# Side-chain swaps in a nanobody against RteC

The starting design is a nanobody (VHH) that rests its CDR2 and CDR3 loops on a patch of helices and loops in the RteC protein of Bacteroidaceae. All structures and binding outcomes here are computed predictions, not measurements.

Target sequence: MLERDYIMRLIRQFFEALEKLKEEKAEKQSSTLQLEIHSMYRAYFHQPESFFYEQDAEFILHYLQTEFPKQEFLQRIEMLSELLCYDASIKSSAKEKKELYRKALYTMEYLDTHSDTFSFERRRKIGEIKAEVDE

Starting nanobody: QLQLVESGGGLVQAGGSMRLSCAASGTGDIKIMGWHRQAPGKQRELVARILDSVAWYDDSVKGRFTISRDNTKNTVYLQMNSLKVEDTAVYYCAANVGFGSLSWDNPKNYWGQGTQVTVSS

A model of the two together, with the target as the first chain:
Amino acid sequence: MLERDYIMRLIRQFFEALEKLKEEKAEKQSSTLQLEIHSMYRAYFHQPESFFYEQDAEFILHYLQTEFPKQEFLQRIEMLSELLCYDASIKSSAKEKKELYRKALYTMEYLDTHSDTFSFERRRKIGEIKAEVDE
Amino acid sequence: QLQLVESGGGLVQAGGSMRLSCAASGTGDIKIMGWHRQAPGKQRELVARILDSVAWYDDSVKGRFTISRDNTKNTVYLQMNSLKVEDTAVYYCAANVGFGSLSWDNPKNYWGQGTQVTVSS
Repeated sequence: MLERDYIMRLIRQFFEALEKLKEEKAEKQSSTLQLEIHSMYRAYFHQPESFFYEQDAEFILHYLQTEFPKQEFLQRIEMLSELLCYDASIKSSAKEKKELYRKALYTMEYLDTHSDTFSFERRRKIGEIKAEVDE
Repeated sequence: QLQLVESGGGLVQAGGSMRLSCAASGTGDIKIMGWHRQAPGKQRELVARILDSVAWYDDSVKGRFTISRDNTKNTVYLQMNSLKVEDTAVYYCAANVGFGSLSWDNPKNYWGQGTQVTVSS
């Protein structure tokens, strides 16, 4: 269907943009990376970064379920989990970093319990994030 | 700078209905509104919240309570149906002018004075 083609292109576009940001990390100032990350929250999830920073993970997931069609929901959660992880990785404040990683962890554990497929990479990343949050 | 005024509480029999209102006045662009409740001997708990048209409910009230908002009046409503004795509590209106959590420990939240809801068997 044409709708499925559009969502698959959107997902590809998102992950390509995220990979570009990761490649540019050494070349750009943190403030520039922050602006680009903030634009991705707005573009792909229809809310400013302050919504994702200030709301709890349960409400954020509920928002995604209401804002996006059901067939996109798990994919939107996966996209958000990766953006939260990258955003956390570039924070200088240990408090902000841990808060974002806790939200990423919540979304990834949600994917594990609601996805039909096992992801070895996601399980590995969950382990790494738990180590960051516990310290 | 923002004041919240609740109305609509009172006594109702189990199985009955009640509608709470909370009007916000003052300055600020209110982004999120909601309702907490505190039963005797219990901690204050978030019952419902609304951002734009997106409503969220605690599991204990899902399917029985409906939150709605009239943005032209900056007023939030809580329609409570199929009331149970365990719904007895003081209900507090909450609002945030940013995208902040409506948690009880967020100092940026605005609160009403509370209204008693009593459900008799």

Numbering runs sequentially along each chain, not by an antibody scheme. Target F59 lies against the binder's I32, R49, L51 and W56, while binder V54 and A55 meet target H62, Y63 and T66. From CDR3, F99 and G100 reach the target's Q47 to Q55 stretch. Each candidate makes one swap in the parent, the best design so far, and is compared with it.

1. What does K108->D do in CDR3? Predicted binding is weaker. The lysine has no lasting contact with the target, yet with aspartate the nanobody cannot be placed reliably. Direct contacts do not explain the cost of this charge reversal.

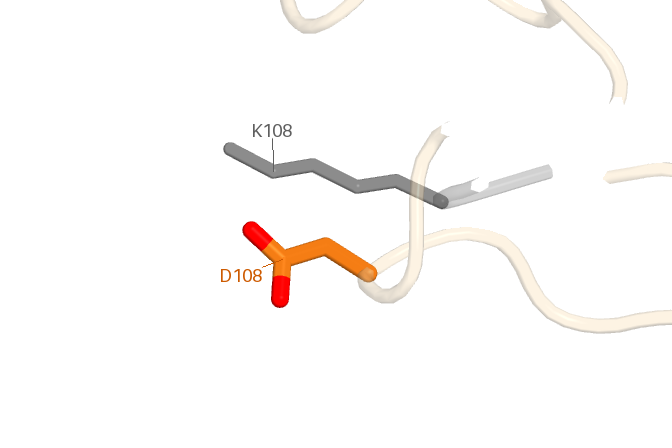
K108->D, with the old side chain gray and the new one orange; target residues, blue in close-ups, are too distant to appear. Here and below, any dashes link polar atoms that lie close in one sampled model; the text goes by what most predictions agree on, which may be fewer bonds.

2. How does D52->S fare in CDR2? The swap is computed to be strongly unfavorable. The aspartate only grazes target Q47, but the smaller, neutral serine leaves the binding position uncertain. So faint a contact explains little, though the aspartate may help shape its own loop.

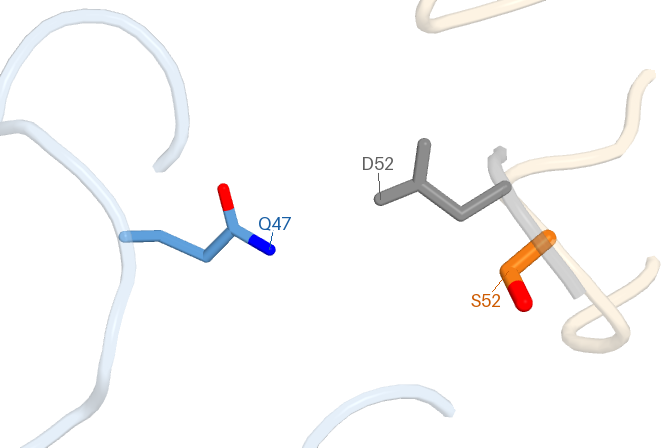
D52->S beside target Q47.

3. What happens with R49->M, also in CDR2? Predicted binding is much weaker. Arginine forms a salt bridge with target D56 and leans on target F59, whereas methionine yields no convincing complex. It is long and flexible but uncharged, which points to the missing salt bridge.

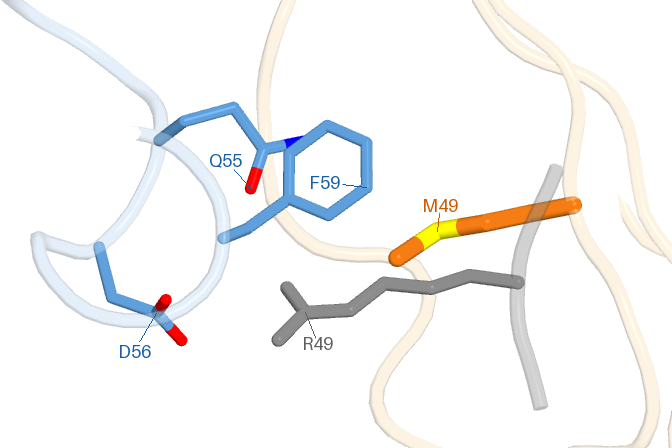
R49->M with target Q55, D56 and F59.

4. Does an aromatic ring suit that spot, as in R49->W? This candidate is computed to be highly unfavorable, with no dependable placement. Tryptophan could in principle stack on target F59, but it is bulky and offers target D56 no opposite charge.

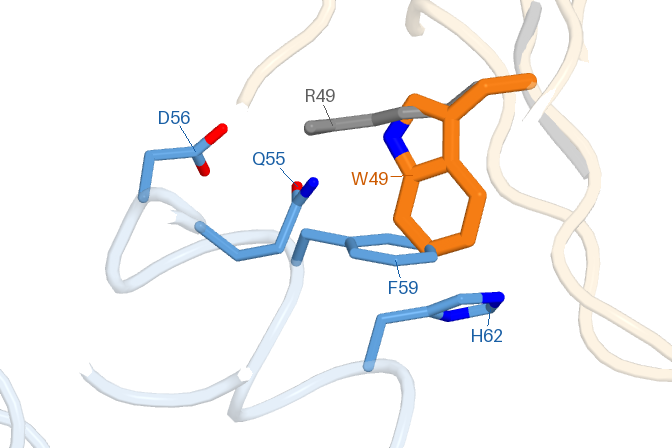
R49->W laid onto the parent's pose, near target Q55, D56, F59 and H62.

5. What about a branched side chain, with R49->I? Predicted binding is again far weaker, and the docking is uncertain. Three differently shaped hydrophobic residues have now fallen short, suggesting that a nonpolar partner for target F59 cannot replace arginine's pairing with target D56.

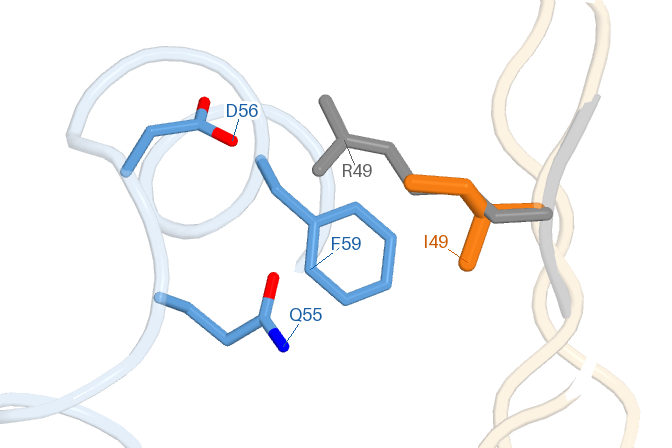
R49->I overlaid on the parent's pose, with target Q55, D56 and F59.

6. How does CDR3 respond to G100->F? The swap is computed to be very unfavorable. Glycine makes backbone hydrogen bonds to target E54 and Q55, and with phenylalanine no clear binding mode emerges. A large ring may keep the backbone from approaching closely enough.

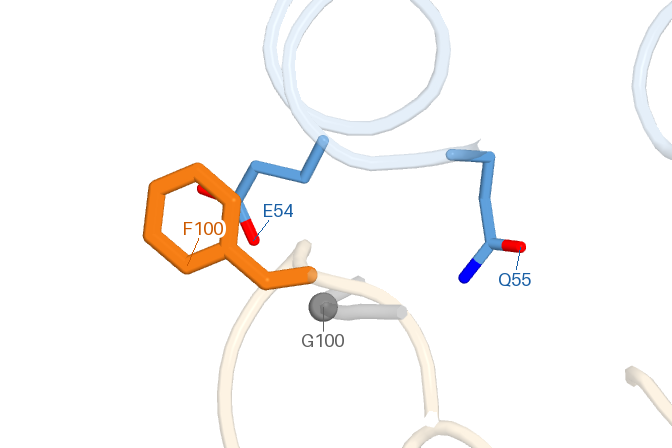
G100->F laid onto the parent's pose, beside target E54 and Q55.

7. And an aliphatic residue there, with G100->L? Much weaker binding is predicted. Leucine also leaves the complex unresolved, where glycine bonds to target E54 and Q55. The loop may lack room for a side chain, or need a bend that glycine adopts most easily.

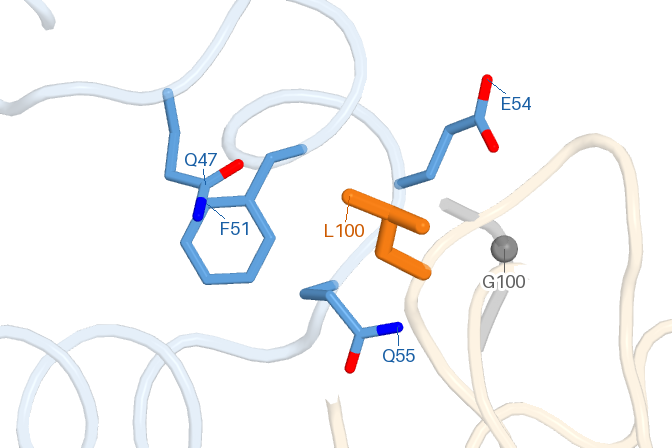
G100->L overlaid on the parent's pose, among target Q47, F51, E54 and Q55.

8. What comes of exchanging isomers in CDR2, with L51->I? Predicted binding is far weaker, so the starting design remains the parent. Leucine nestles against target F51 and F59, while the isoleucine version finds no reliable fit. Branching closer to the backbone may sit poorly against these rings or distort the loop.

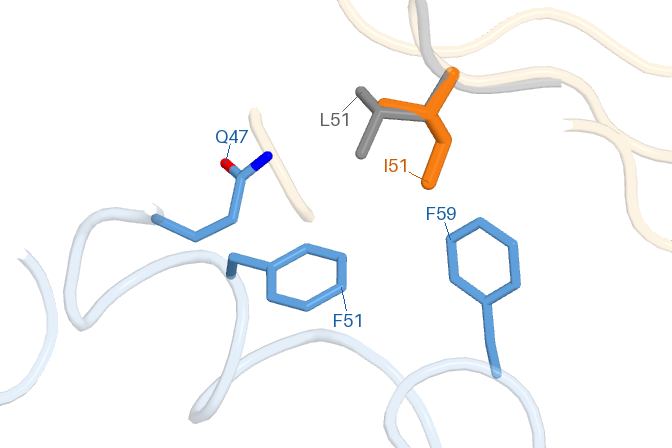
L51->I laid onto the parent's pose, with target Q47, F51 and F59.

9. What does a hydroxyl do in CDR3, with F99->Y? Predicted binding is stronger, and this candidate becomes the parent. Phenylalanine lies against target Q47, P48 and F51, with a backbone hydrogen bond to target Q55. Tyrosine keeps that bond, adds another to target E54, and shifts its packing to target P48, S50 and F51. A ring with a polar tip plausibly suits this partly polar surface.

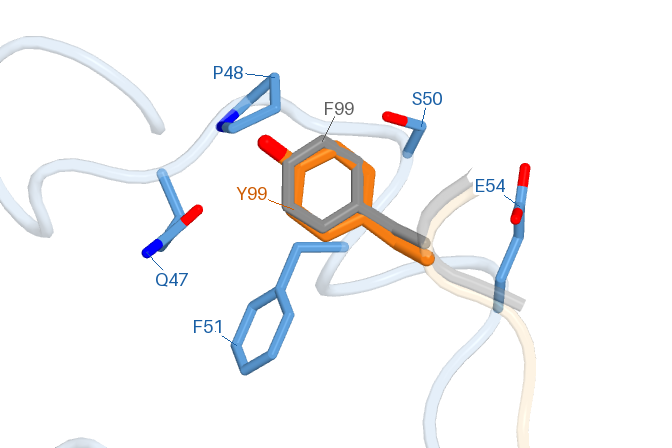
F99->Y among target Q47, P48, S50, F51 and E54.

10. How does S101->N play out two residues along? It is computed to be favorable and is carried forward. Serine shares a backbone-to-backbone hydrogen bond with target E54. Asparagine bonds to that residue's backbone too and also rests against target Q55, perhaps because its amide reaches farther than serine's hydroxyl.

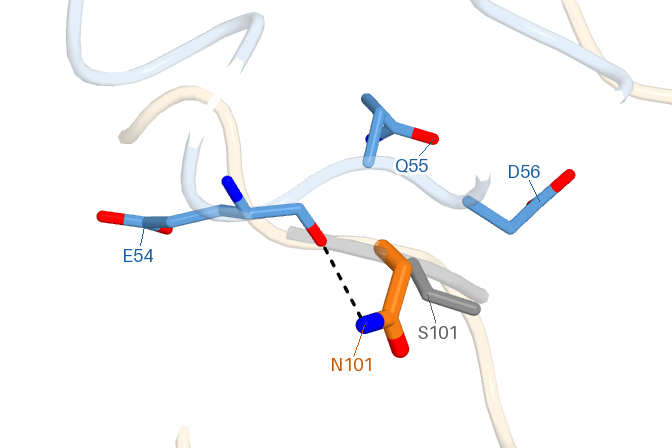
S101->N near target E54, Q55 and D56.

11. What follows from Y99->V in this parent? Predicted binding is much weaker, and tyrosine stays. Valine still touches target S50 and F51 and keeps the backbone bond to target Q55, but no longer reaches target P48. Binder G100 also loses its bond to target E54, and binder N101 its packing against target Q55. The ring probably covers surface that valine is too short to span.

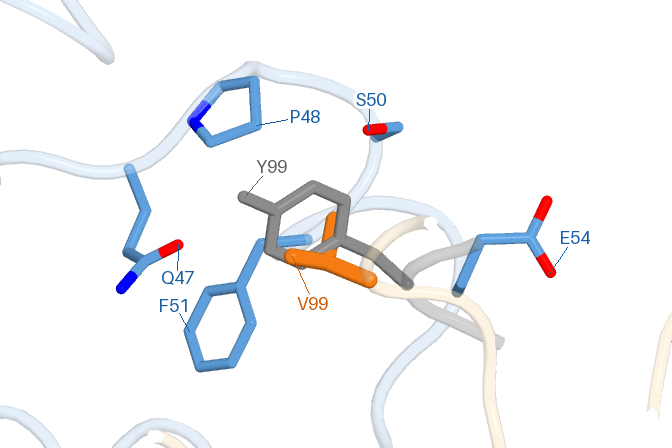
Y99->V with target Q47, P48, S50, F51 and E54.

12. How does one aromatic compare with another in CDR2, with W56->Y? The change is computed to be strongly unfavorable. Tryptophan hydrogen-bonds to target E58 and spreads across target E58, F59 and H62, while tyrosine gives no trustworthy arrangement. A single ring likely cannot reproduce both the indole's breadth and the position of its hydrogen-bond donor.

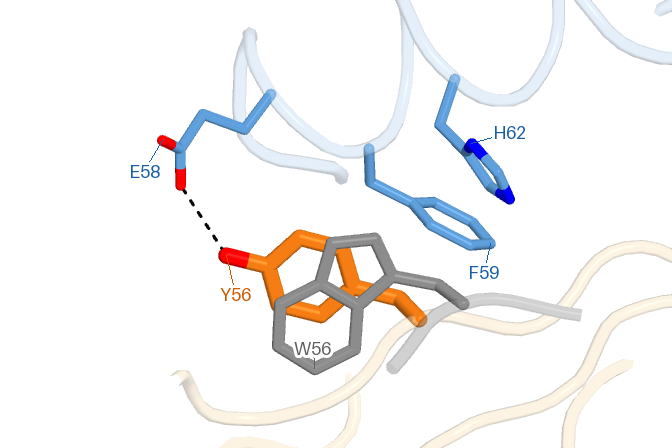
W56->Y beside target E58, F59 and H62.

13. What is the effect of W104->K in CDR3? Stronger binding is predicted, making this the new parent. Neither residue holds a steady contact with the target. Binder G100 even gives up its bond to target E54, and binder N101 its packing against target Q55, so the contacts do not explain the gain. A positive charge might suit this acidic site from a distance.

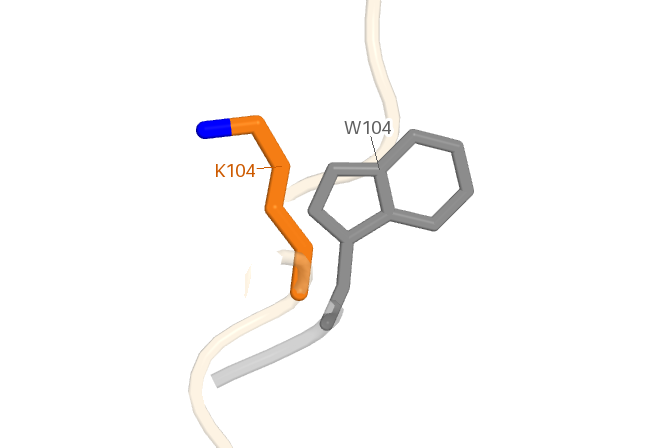
W104->K, with no target residue close enough to draw.

14. With that lysine in place, what does returning to serine through N101->S do? Predicted binding is weaker, so asparagine is kept. Asparagine hydrogen-bonds to the backbone of target E54, whereas serine merely brushes target E54 and Q55. Since this parent already lacks asparagine's packing against target Q55, the hydrogen bond is the likelier source of its advantage.

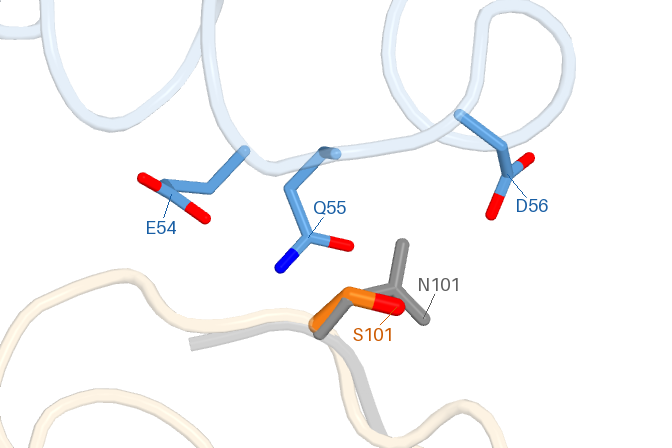
N101->S near target E54, Q55 and D56.

15. How does an unbranched chain fare in CDR2, with L51->M? Predicted binding is essentially unchanged, and the parent keeps leucine. Methionine preserves the contacts with target F51 and F59 and extends to target Y63, while binder V54 picks up target F59. Its flexibility may let it fit where isoleucine does not, but the extra contacts bring no clear benefit.

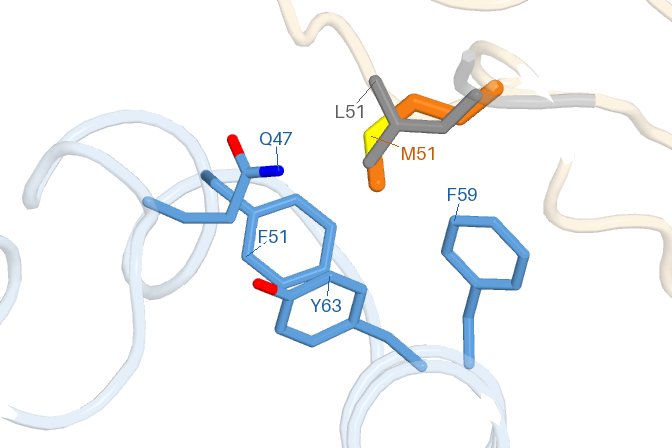
L51->M among target Q47, F51, F59 and Y63.

16. Does a polar side chain suit CDR3, as in G100->N? The swap is computed to be highly unfavorable. The parent's glycine has a backbone bond to target Q55, and asparagine leaves the nanobody's placement in doubt. With polar and hydrophobic replacements faring alike, limited space or backbone geometry seems the common cause.

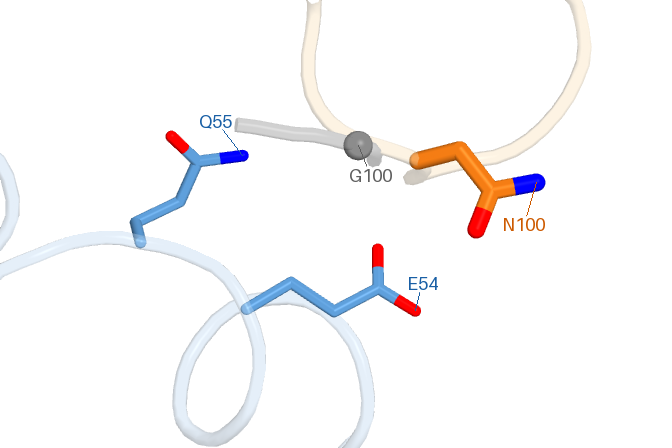
G100->N beside target E54 and Q55.

17. What does removing a CDR2 side chain do, with R49->G? Predicted binding is far weaker, and the parent stands. Glycine can supply neither the salt bridge to target D56 nor the packing against target F59, and no credible complex results. Crowding alone is therefore unlikely to explain the losses at this position.

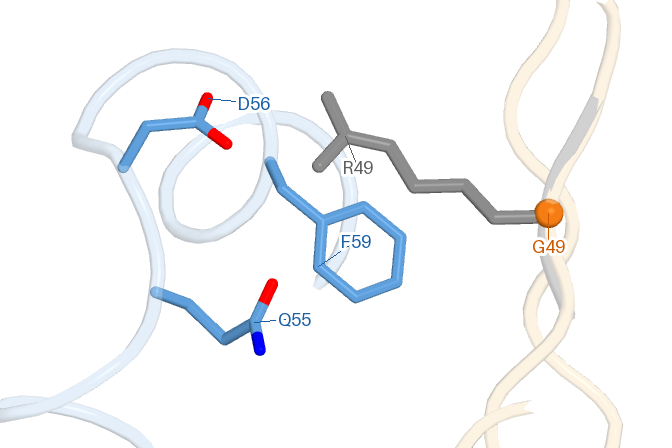
R49->G laid onto the parent's pose, with target Q55, D56 and F59.

The best design in the series is candidate 13, which carries F99->Y + S101->N + W104->K. Its predicted binding is much stronger than the starting design's, and its interface is modelled with confidence. The CDR2 contacts described above persist, while binder Y99 now hydrogen-bonds to target Q47 and binder I32 rests against target Q55.

Final nanobody: QLQLVESGGGLVQAGGSMRLSCAASGTGDIKIMGWHRQAPGKQRELVARILDSVAWYDDSVKGRFTISRDNTKNTVYLQMNSLKVEDTAVYYCAANVGYGNLSKDNPKNYWGQGTQVTVSS

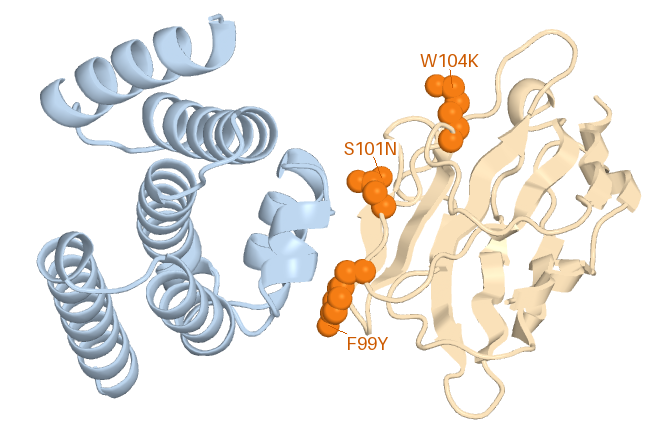
The whole final complex, with the target pale blue, the binder pale orange and side chains that differ from the start as orange spheres.

So what does RteC want from a binder? In CDR2, the predictions favor arginine at 49 to pair with target D56, tryptophan at 56 to cover target E58, F59 and H62, and leucine or methionine at 51 against target F51 and F59. In CDR3, they favor tyrosine at 99 over target P48, S50 and F51, glycine at 100 beside target Q55, and asparagine at 101 to bond with the backbone of target E54.

Outside the main contacts, the predictions prefer the binder's D52, K104 and K108, for less clear reasons. They argue against losing the charge at 49, branching near the backbone at 51, shrinking the aromatic side chains at 56 or 99, and adding a side chain at 100.